# Mutations in an antibody Fv directed at an Lrp family regulator

The target is a DNA-binding transcriptional regulator of the Lrp family, and the sequence used here may represent one domain of it.

Target sequence: MKPIFVQLQCEPGKTYDVADAIYKTELVSELYSTSGEYDLLLKVYLPQEEDIGKFINQNIVNIPGIVRSLTTLTFTAF

The site considered lies mostly in loops, with contributions from helices and a strand, and combines hydrophobic and acidic side chains. The binder is an antibody Fv made of the variable domains VH and VL.

Starting design: VH: QITLKESGPTLVKPTQTLTLTCTVSGFSLAIFNIHWIRQPPGKALEWLGVIYLDGDKYYNAAFMSRLTITKDNSKNQVVLTMNNMDPVDTATYYCARERAPGHPIAYWGQGTLVTVSS VL: DIQMTQSPSSLSASVGDRVTITCKASQDISDYLAWYQQKPGKAPKLLIYDASTRYTGVPDRFSGSGYGTDFTFTISSLQPEDIATYFCQQYYSLPYTFGQGTKLEIK

Predicted complex (target, then binder):
Amino acid sequence: MKPIFVQLQCEPGKTYDVADAIYKTELVSELYSTSGEYDLLLKVYLPQEEDIGKFINQNIVNIPGIVRSLTTLTFTAF
Amino acid sequence: QITLKESGPTLVKPTQTLTLTCTVSGFSLAIFNIHWIRQPPGKALEWLGVIYLDGDKYYNAAFMSRLTITKDNSKNQVVLTMNNMDPVDTATYYCARERAPGHPIAYWGQGTLVTVSS
Amino acid sequence: DIQMTQSPSSLSASVGDRVTITCKASQDISDYLAWYQQKPGKAPKLLIYDASTRYTGVPDRFSGSGYGTDFTFTISSLQPEDIATYFCQQYYSLPYTFGQGTKLEIK
């Protein structure tokens, strides 16, 4: 299984509420708070046949408090 | 509501093949891994194998010669097949789901007791 | 395969007592260690994962600690409903392996 990574920018003061909602979905393997332009980093495993954009929009981005997201695909684990 | 339920025969004769079906509800088999674990009466849990969200499988070497795990994502079913059953294989069999992919097992079926005897 | 050795195999304690159970791995498993509670005729329930993190809904009297090979599970004040068998489990590598269990009884 190869993961994808999703970064989320949250509304000011909403990061912990968004993180709690993400945790409760049980769809995300690892969840971190981060510094910089984005507030949260998610590690997600999806099979290749899943529509990644649809999955993220339906299960992640519709959570209240998210401003924008960035999805990073992975190819090789070293 | 996340549920897993094991179904199949509760009595099997030695040398016969056991087939158990795990029917899941409340989540997609396409994005979660499913484990099979058994517990002989009064003994420790034994991990049998896993079928990953992408269909890859890994079996415990102690059972791999006679163990097969398959799934049908559209039917919400995971199937355990174990050949050449012996009385020592008498156990409660569980299917189980990780909390999230790569996390510890958090959701268990109720289990089904399979007795292997003549 | 990674062997998980639990101690003690059985334990009798009074309500309100502090209970401690240990688990030792045959090789370094980092913090990939979970604790389960199992009552007779029931499936195991996850209590602790990542050696020390309480699972959702688990009372705070349950705790865990350790890293590497030596792990401890503690019930800070034993309650009557805590009668059960407790197992450790490593998930560092496949095959997953379980401790033999500790049967906890109330005096």

Residues are numbered sequentially along each chain, without an antibody numbering scheme. All structures and outcomes below come from computation rather than measurement. Each round mutates the best design so far and is compared with it. At the outset this is the starting design, which cannot be placed on the target with confidence.

## 1. VH H103L

The first round replaces a CDR-H3 histidine, whose contacts are unknown, with leucine. The mutation is predicted to diminish binding and is discarded. The variant has no reliable placement either, so no particular interaction explains the loss.

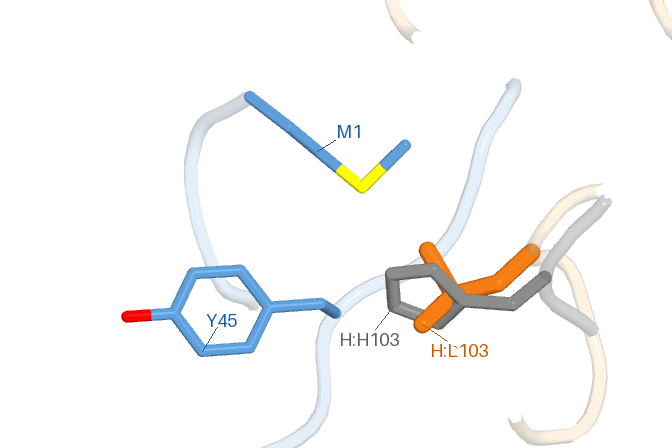
VH H103L near target M1 and Y45, with the old binder laid onto the new pose, the old side chain in gray, the new one in orange and target residues in blue. These views use one predicted model apiece and draw its polar contacts as dashes; only those that persist from model to model count as bonds in the text.

## 2. VL Y49D/T56V

A framework tyrosine becomes aspartate and a CDR-L2 threonine becomes valine, neither having a known partner on the target. The variant is expected to be a weaker binder, and the starting design stays. Trading a ring for a charge is the larger chemical change, but the two effects cannot be separated.

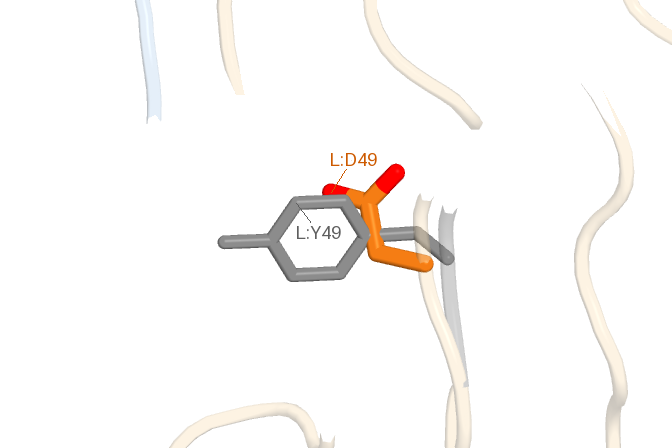
VL Y49D, with the old binder laid onto the new pose and no target residue near enough to draw.

## 3. VH R99E

Glutamate reverses the charge of a CDR-H3 arginine whose surroundings are undefined. Predicted binding falls, so arginine remains. An acidic target surface could disfavor the added negative charge, although the complex is too uncertain to show this.

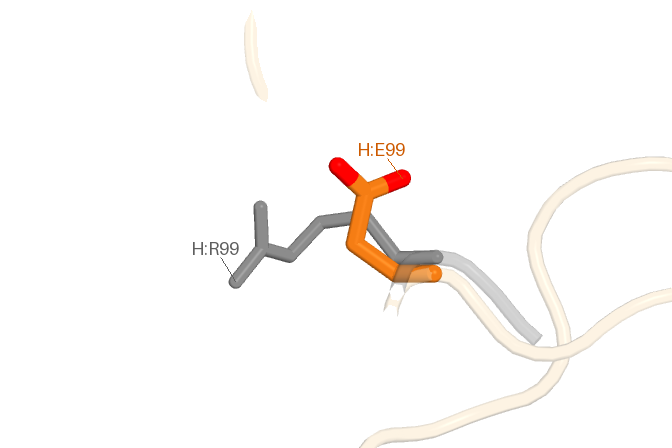
VH R99E, with the old binder superposed on the new pose and no target residue in drawing range.

## 4. VH Y52T

In CDR-H2, a tyrosine with no assignable contacts gives way to the smaller threonine. Predicted binding is essentially unchanged, and the mutation is not adopted. Because neither version docks convincingly, the tie says little about the value of the ring in a formed interface.

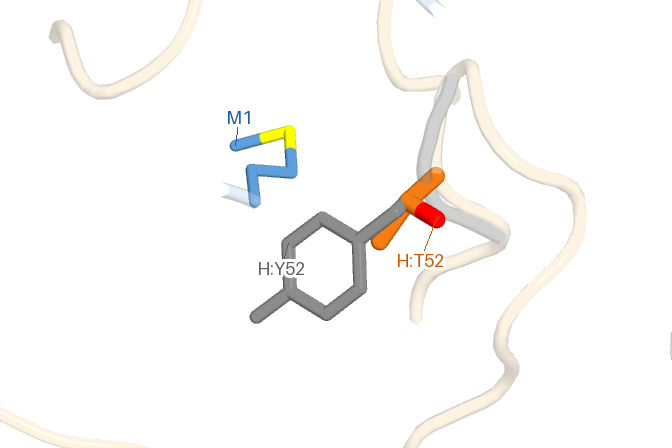
VH Y52T beside target M1.

## 5. VH P101W

Tryptophan replaces a CDR-H3 proline whose partners are likewise unresolved. This is predicted to diminish binding, and proline stays. The loop may need proline's constraint on the backbone or lack room for an indole, but there are no dependable contacts to support either reading.

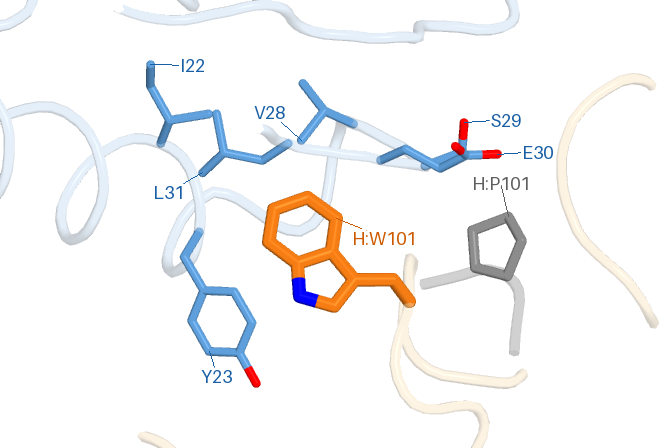
VH P101W among target I22, Y23, V28, S29, E30 and L31, with the old binder laid onto the new pose.

## 6. VH I31Y

A CDR-H1 isoleucine, also without established contacts, becomes tyrosine. The mutation is predicted to boost binding greatly, and the variant becomes the best design so far.

The Fv now takes up a well-defined position. VH Y31 rests against target L27, L46, P47, E50 and F55, and forms a hydrogen bond with that glutamate. Tyrosine probably suits this patch because its ring covers the hydrophobic residues while its hydroxyl can engage the neighboring carboxylate, a combination isoleucine cannot offer.

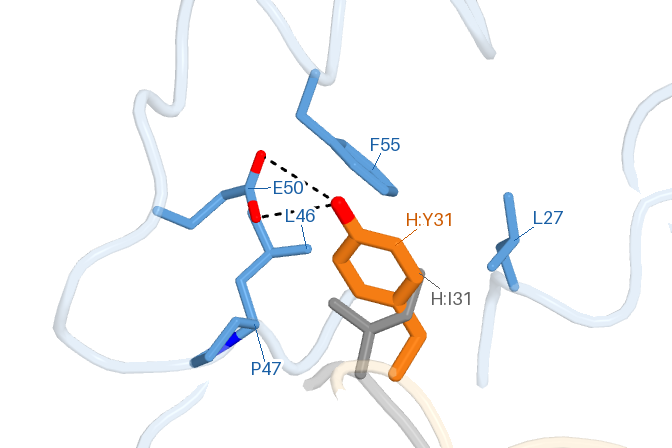
VH I31Y with target L27, L46, P47, E50 and F55.

## 7. VH F32H/G102F

VH F32, in CDR-H1, lies against target E26 and L27, whereas VH G102, in CDR-H3, makes no lasting contact. With histidine and phenylalanine in their respective places, the design is expected to be a stronger binder, and both mutations are carried forward.

VH H32 only grazes target E26 and L27, but VH F102 now meets target M1 and Y45. This added nonpolar contact is a plausible source of the gain, though neither mutation is tested alone.

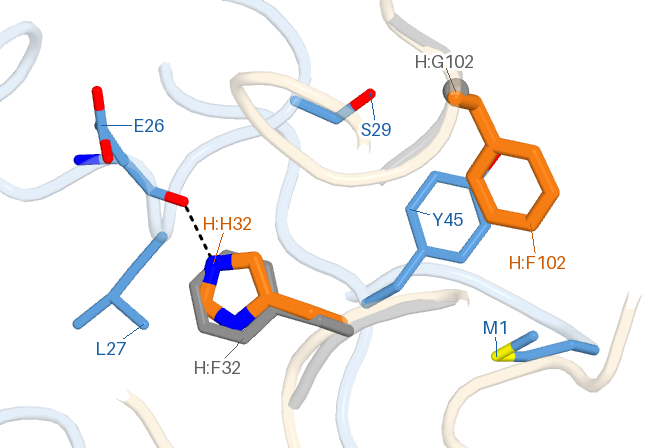
VH F32H/G102F with target M1, E26, L27, S29 and Y45.

## 8. VL Y96W

This round enlarges a CDR-L3 tyrosine that has no persistent contact with the target. Tryptophan is predicted to boost binding and joins the best design so far.

It makes no steady contact either, and VH R99 loses a hydrogen bond to the backbone of target Y23, so the contacts do not explain the gain. An indirect effect on VH–VL packing or loop support is possible.

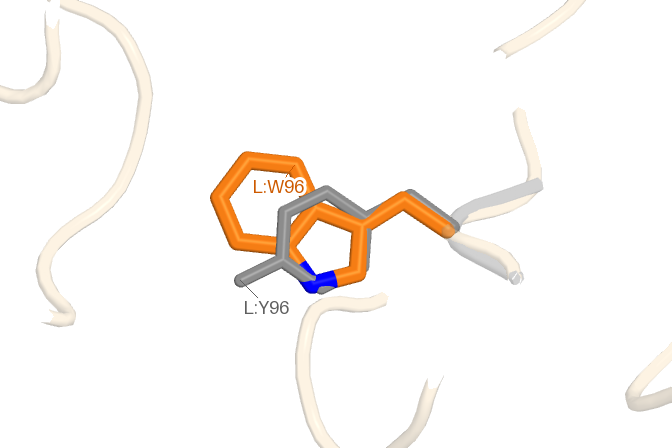
VL Y96W, with no target residue close enough to show.

## 9. VH L29V/Y31I

Two CDR-H1 residues change: VH L29, which does not engage the target, and VH Y31, which spans the hydrophobic patch and bonds to target E50. A weaker binder is expected, and the pair is dropped.

VH V29 remains out of contact, while VH I31 reaches only target L27. In light of round 6, losing the tyrosine's packing and hydrogen bond is the likely cause.

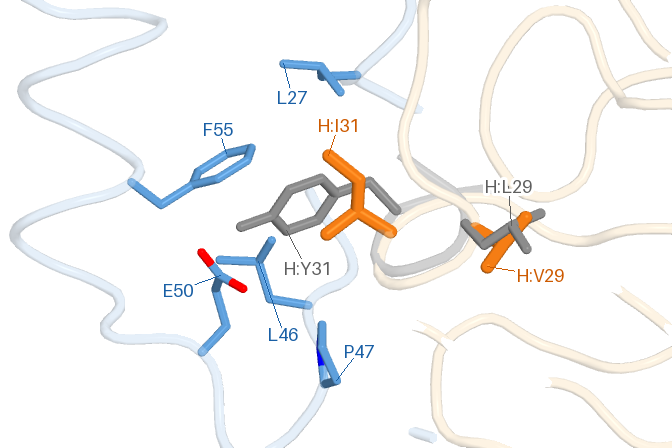
VH L29V/Y31I with target L27, L46, P47, E50 and F55.

## 10. VH Y31K/D54F

Lysine replaces the same tyrosine, and phenylalanine replaces a CDR-H2 aspartate that touches target M1. Together they are predicted to diminish binding sharply, and neither is kept.

The Fv can no longer be positioned reliably. Lysine could in principle pair with target E50, but it lacks a ring to cover the adjacent patch. The added bulk and lost charge at VH 54 may also contribute.

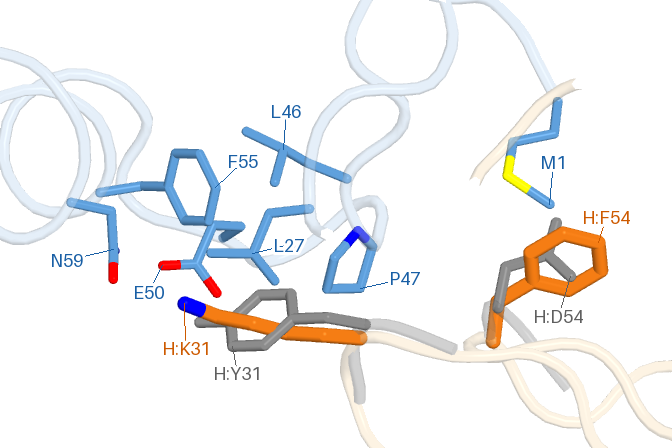
VH Y31K/D54F laid onto the earlier design's pose, with target M1, L27, L46, P47, E50, F55 and N59.

## 11. VH R97F/A100G

Both CDR-H3 residues mutated here meet target E26, VH R97 through a salt bridge and VH A100 through packing. With phenylalanine and glycine, the variant is expected to be a much weaker binder and is set aside.

Its binding mode is uncertain. The pair removes a countercharge for the glutamate and probably loosens the loop, and either effect could matter.

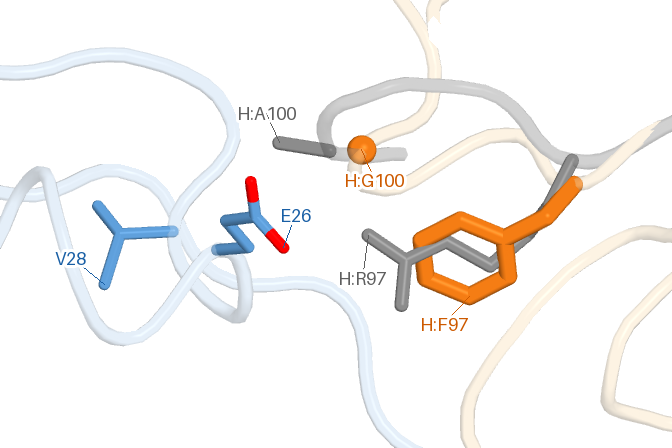
VH R97F/A100G laid onto the earlier design's pose, beside target E26 and V28.

## 12. VH R99W

VH R99, which now lies along target Y23 and E26, is exchanged for tryptophan. Predicted binding drops steeply, so arginine is retained.

No trustworthy complex emerges. Since glutamate also fares poorly here in round 3, the position may favor a flexible, positively charged side chain near target E26.

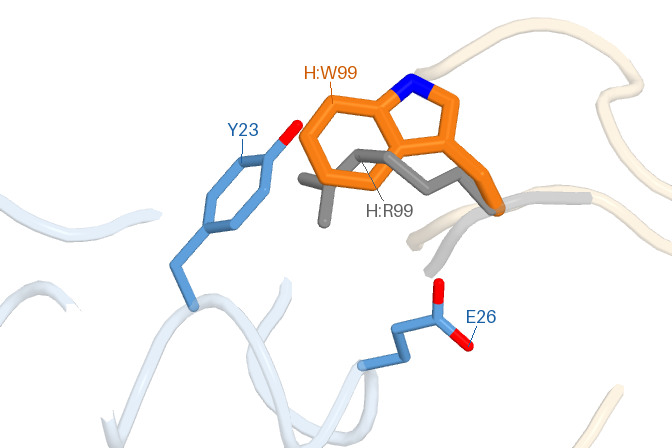
VH R99W superposed on the earlier design's pose, with target Y23 and E26.

## 13. VH L29V/VL D31N

This round shortens a CDR-H1 leucine and neutralizes a CDR-L1 aspartate, neither of which consistently touches the target. Binding is predicted to stay about the same, and the best design so far is unchanged.

The new residues also stay off the interface, which probably explains the tolerance. This supports the view that VH Y31I accounts for the loss in round 9.

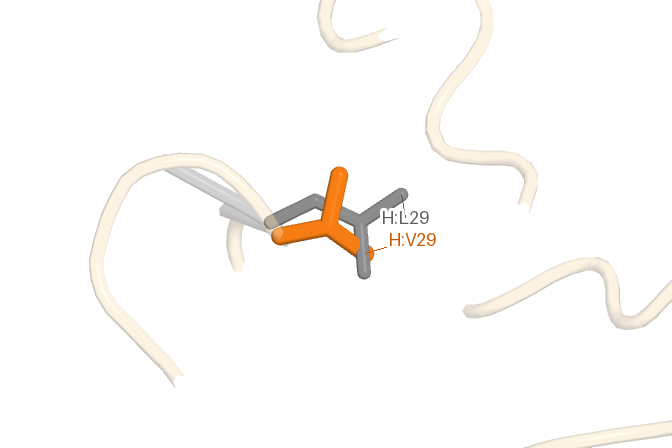
VH L29V, with no target residue near enough to appear.

## 14. VH R97Y

Tyrosine takes the place of the arginine that forms a salt bridge with target E26. The mutation is predicted to diminish binding severely and is rejected.

As in round 11, confidence in the placement disappears, this time with VH A100 intact. A neutral aromatic residue, even one able to donate a hydrogen bond, seems a poor substitute for arginine's charge and reach.

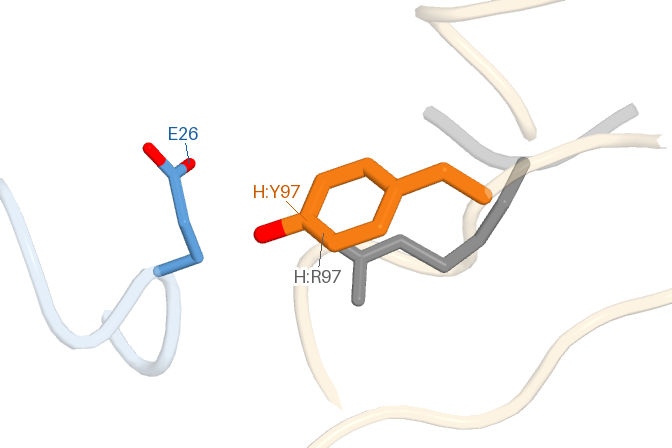
VH R97Y beside target E26.

## 15. VH A100I

The alanine resting on target E26 becomes the larger, branched isoleucine. A far weaker binder is expected, and alanine stays.

VH I100 touches target E26, V28 and S29, and VL T56 gains a hydrogen bond to target Y23. However, VL Y49 loses its bond to that tyrosine, and VH H103 loses both its packing and its hydrogen bond at target S29. The extra bulk appears to displace interactions worth more than those it adds.

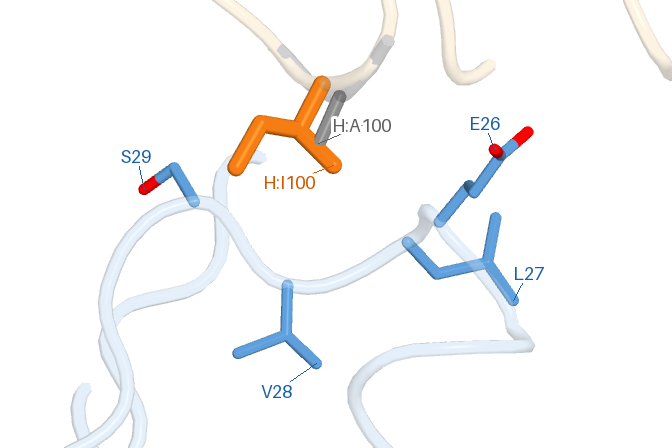
VH A100I with target E26, L27, V28 and S29.

## 16. VH L53W/A100Y

Aromatic residues replace VH L53, a CDR-H2 residue nestled against target M1, Y45, L46 and P47, and VH A100, next to target E26. The computed result is a large loss of binding, and both mutations are discarded.

The variant has no dependable orientation on the target. Crowding at VH 100 would agree with round 15, although tryptophan may also overfill the leucine's space.

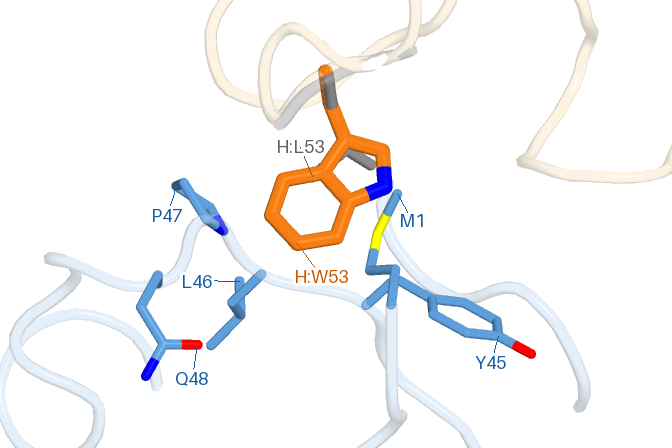
VH L53W laid onto the earlier design's pose, with target M1, Y45, L46, P47 and Q48.

## 17. VH Y31R/H103L

Arginine replaces the tyrosine on the hydrophobic patch, and leucine replaces the histidine that touches target S29 and bonds to its backbone. The combination is predicted to diminish binding and is not carried forward.

VH R31 forms a salt bridge with target E50 and still meets target L27 and F55, but no longer L46 or P47. VH L103 stays against target S29 without the hydrogen bond. Elsewhere, VH P101 gains contact with target Y45, VH R99 leaves target E26, and the bond to target Y23 passes from VL Y49 to VL T56. The new interactions apparently do not repay the losses, though each mutation's share is unknown.

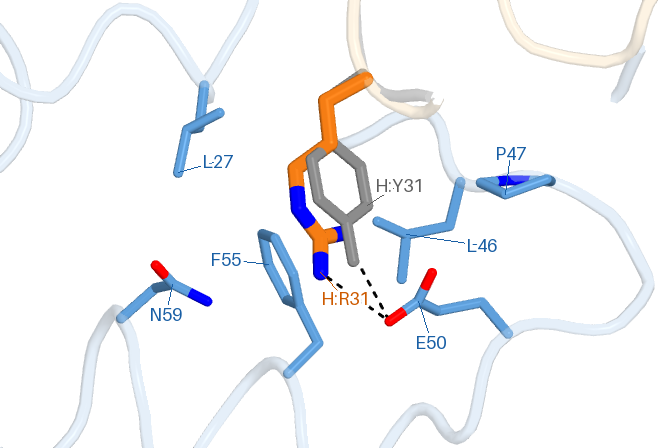
VH Y31R with target L27, L46, P47, E50, F55 and N59.

## The best design and what the target favors

The best design overall is that of round 8, carrying VH I31Y/F32H/G102F and VL Y96W. It has a confidently modelled interface and is expected to be a much stronger binder than the starting design.

Final design: VH: QITLKESGPTLVKPTQTLTLTCTVSGFSLAYHNIHWIRQPPGKALEWLGVIYLDGDKYYNAAFMSRLTITKDNSKNQVVLTMNNMDPVDTATYYCARERAPFHPIAYWGQGTLVTVSS VL: DIQMTQSPSSLSASVGDRVTITCKASQDISDYLAWYQQKPGKAPKLLIYDASTRYTGVPDRFSGSGYGTDFTFTISSLQPEDIATYFCQQYYSLPWTFGQGTKLEIK

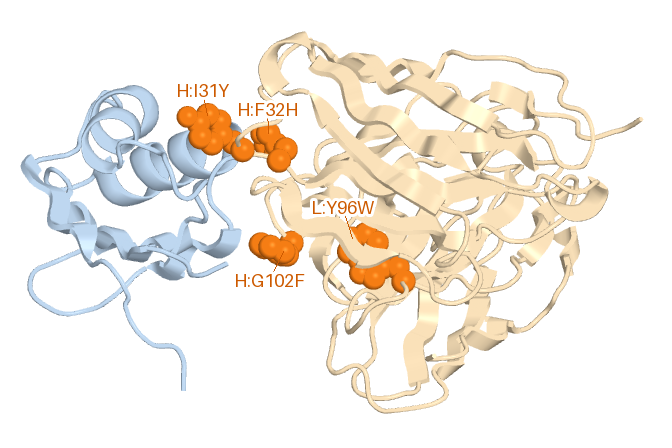
The whole final complex, with the target in pale blue, the binder in pale orange and side chains that differ from the start as orange spheres.

The predictions favor an interface carried mainly by VH. The clearest gain comes from tyrosine at VH 31, which covers target L27, L46, P47 and F55 while hydrogen bonding to target E50. Nearby, hydrophobic VH L53 and F102 meet target M1 and Y45, with VH Y52 and D54 also against the methionine.

Target E26 is the other focus. It is best served by arginine at VH 97 for the salt bridge, arginine at VH 99 and a small alanine at VH 100, supported by packing from VH H32 and a hydrogen bond from VH Y107. The backbone of VH P101 and the polar VH H103 bond to target S29. VL Y49 bonds to target Y23, while tryptophan is preferred at VL 96 without direct contact.

The predictions argue against aliphatic or basic replacements at VH 31, aromatic residues at VH 97, 99 or 101, a negative charge at VH 99, added bulk at VH 100 and leucine at VH 103.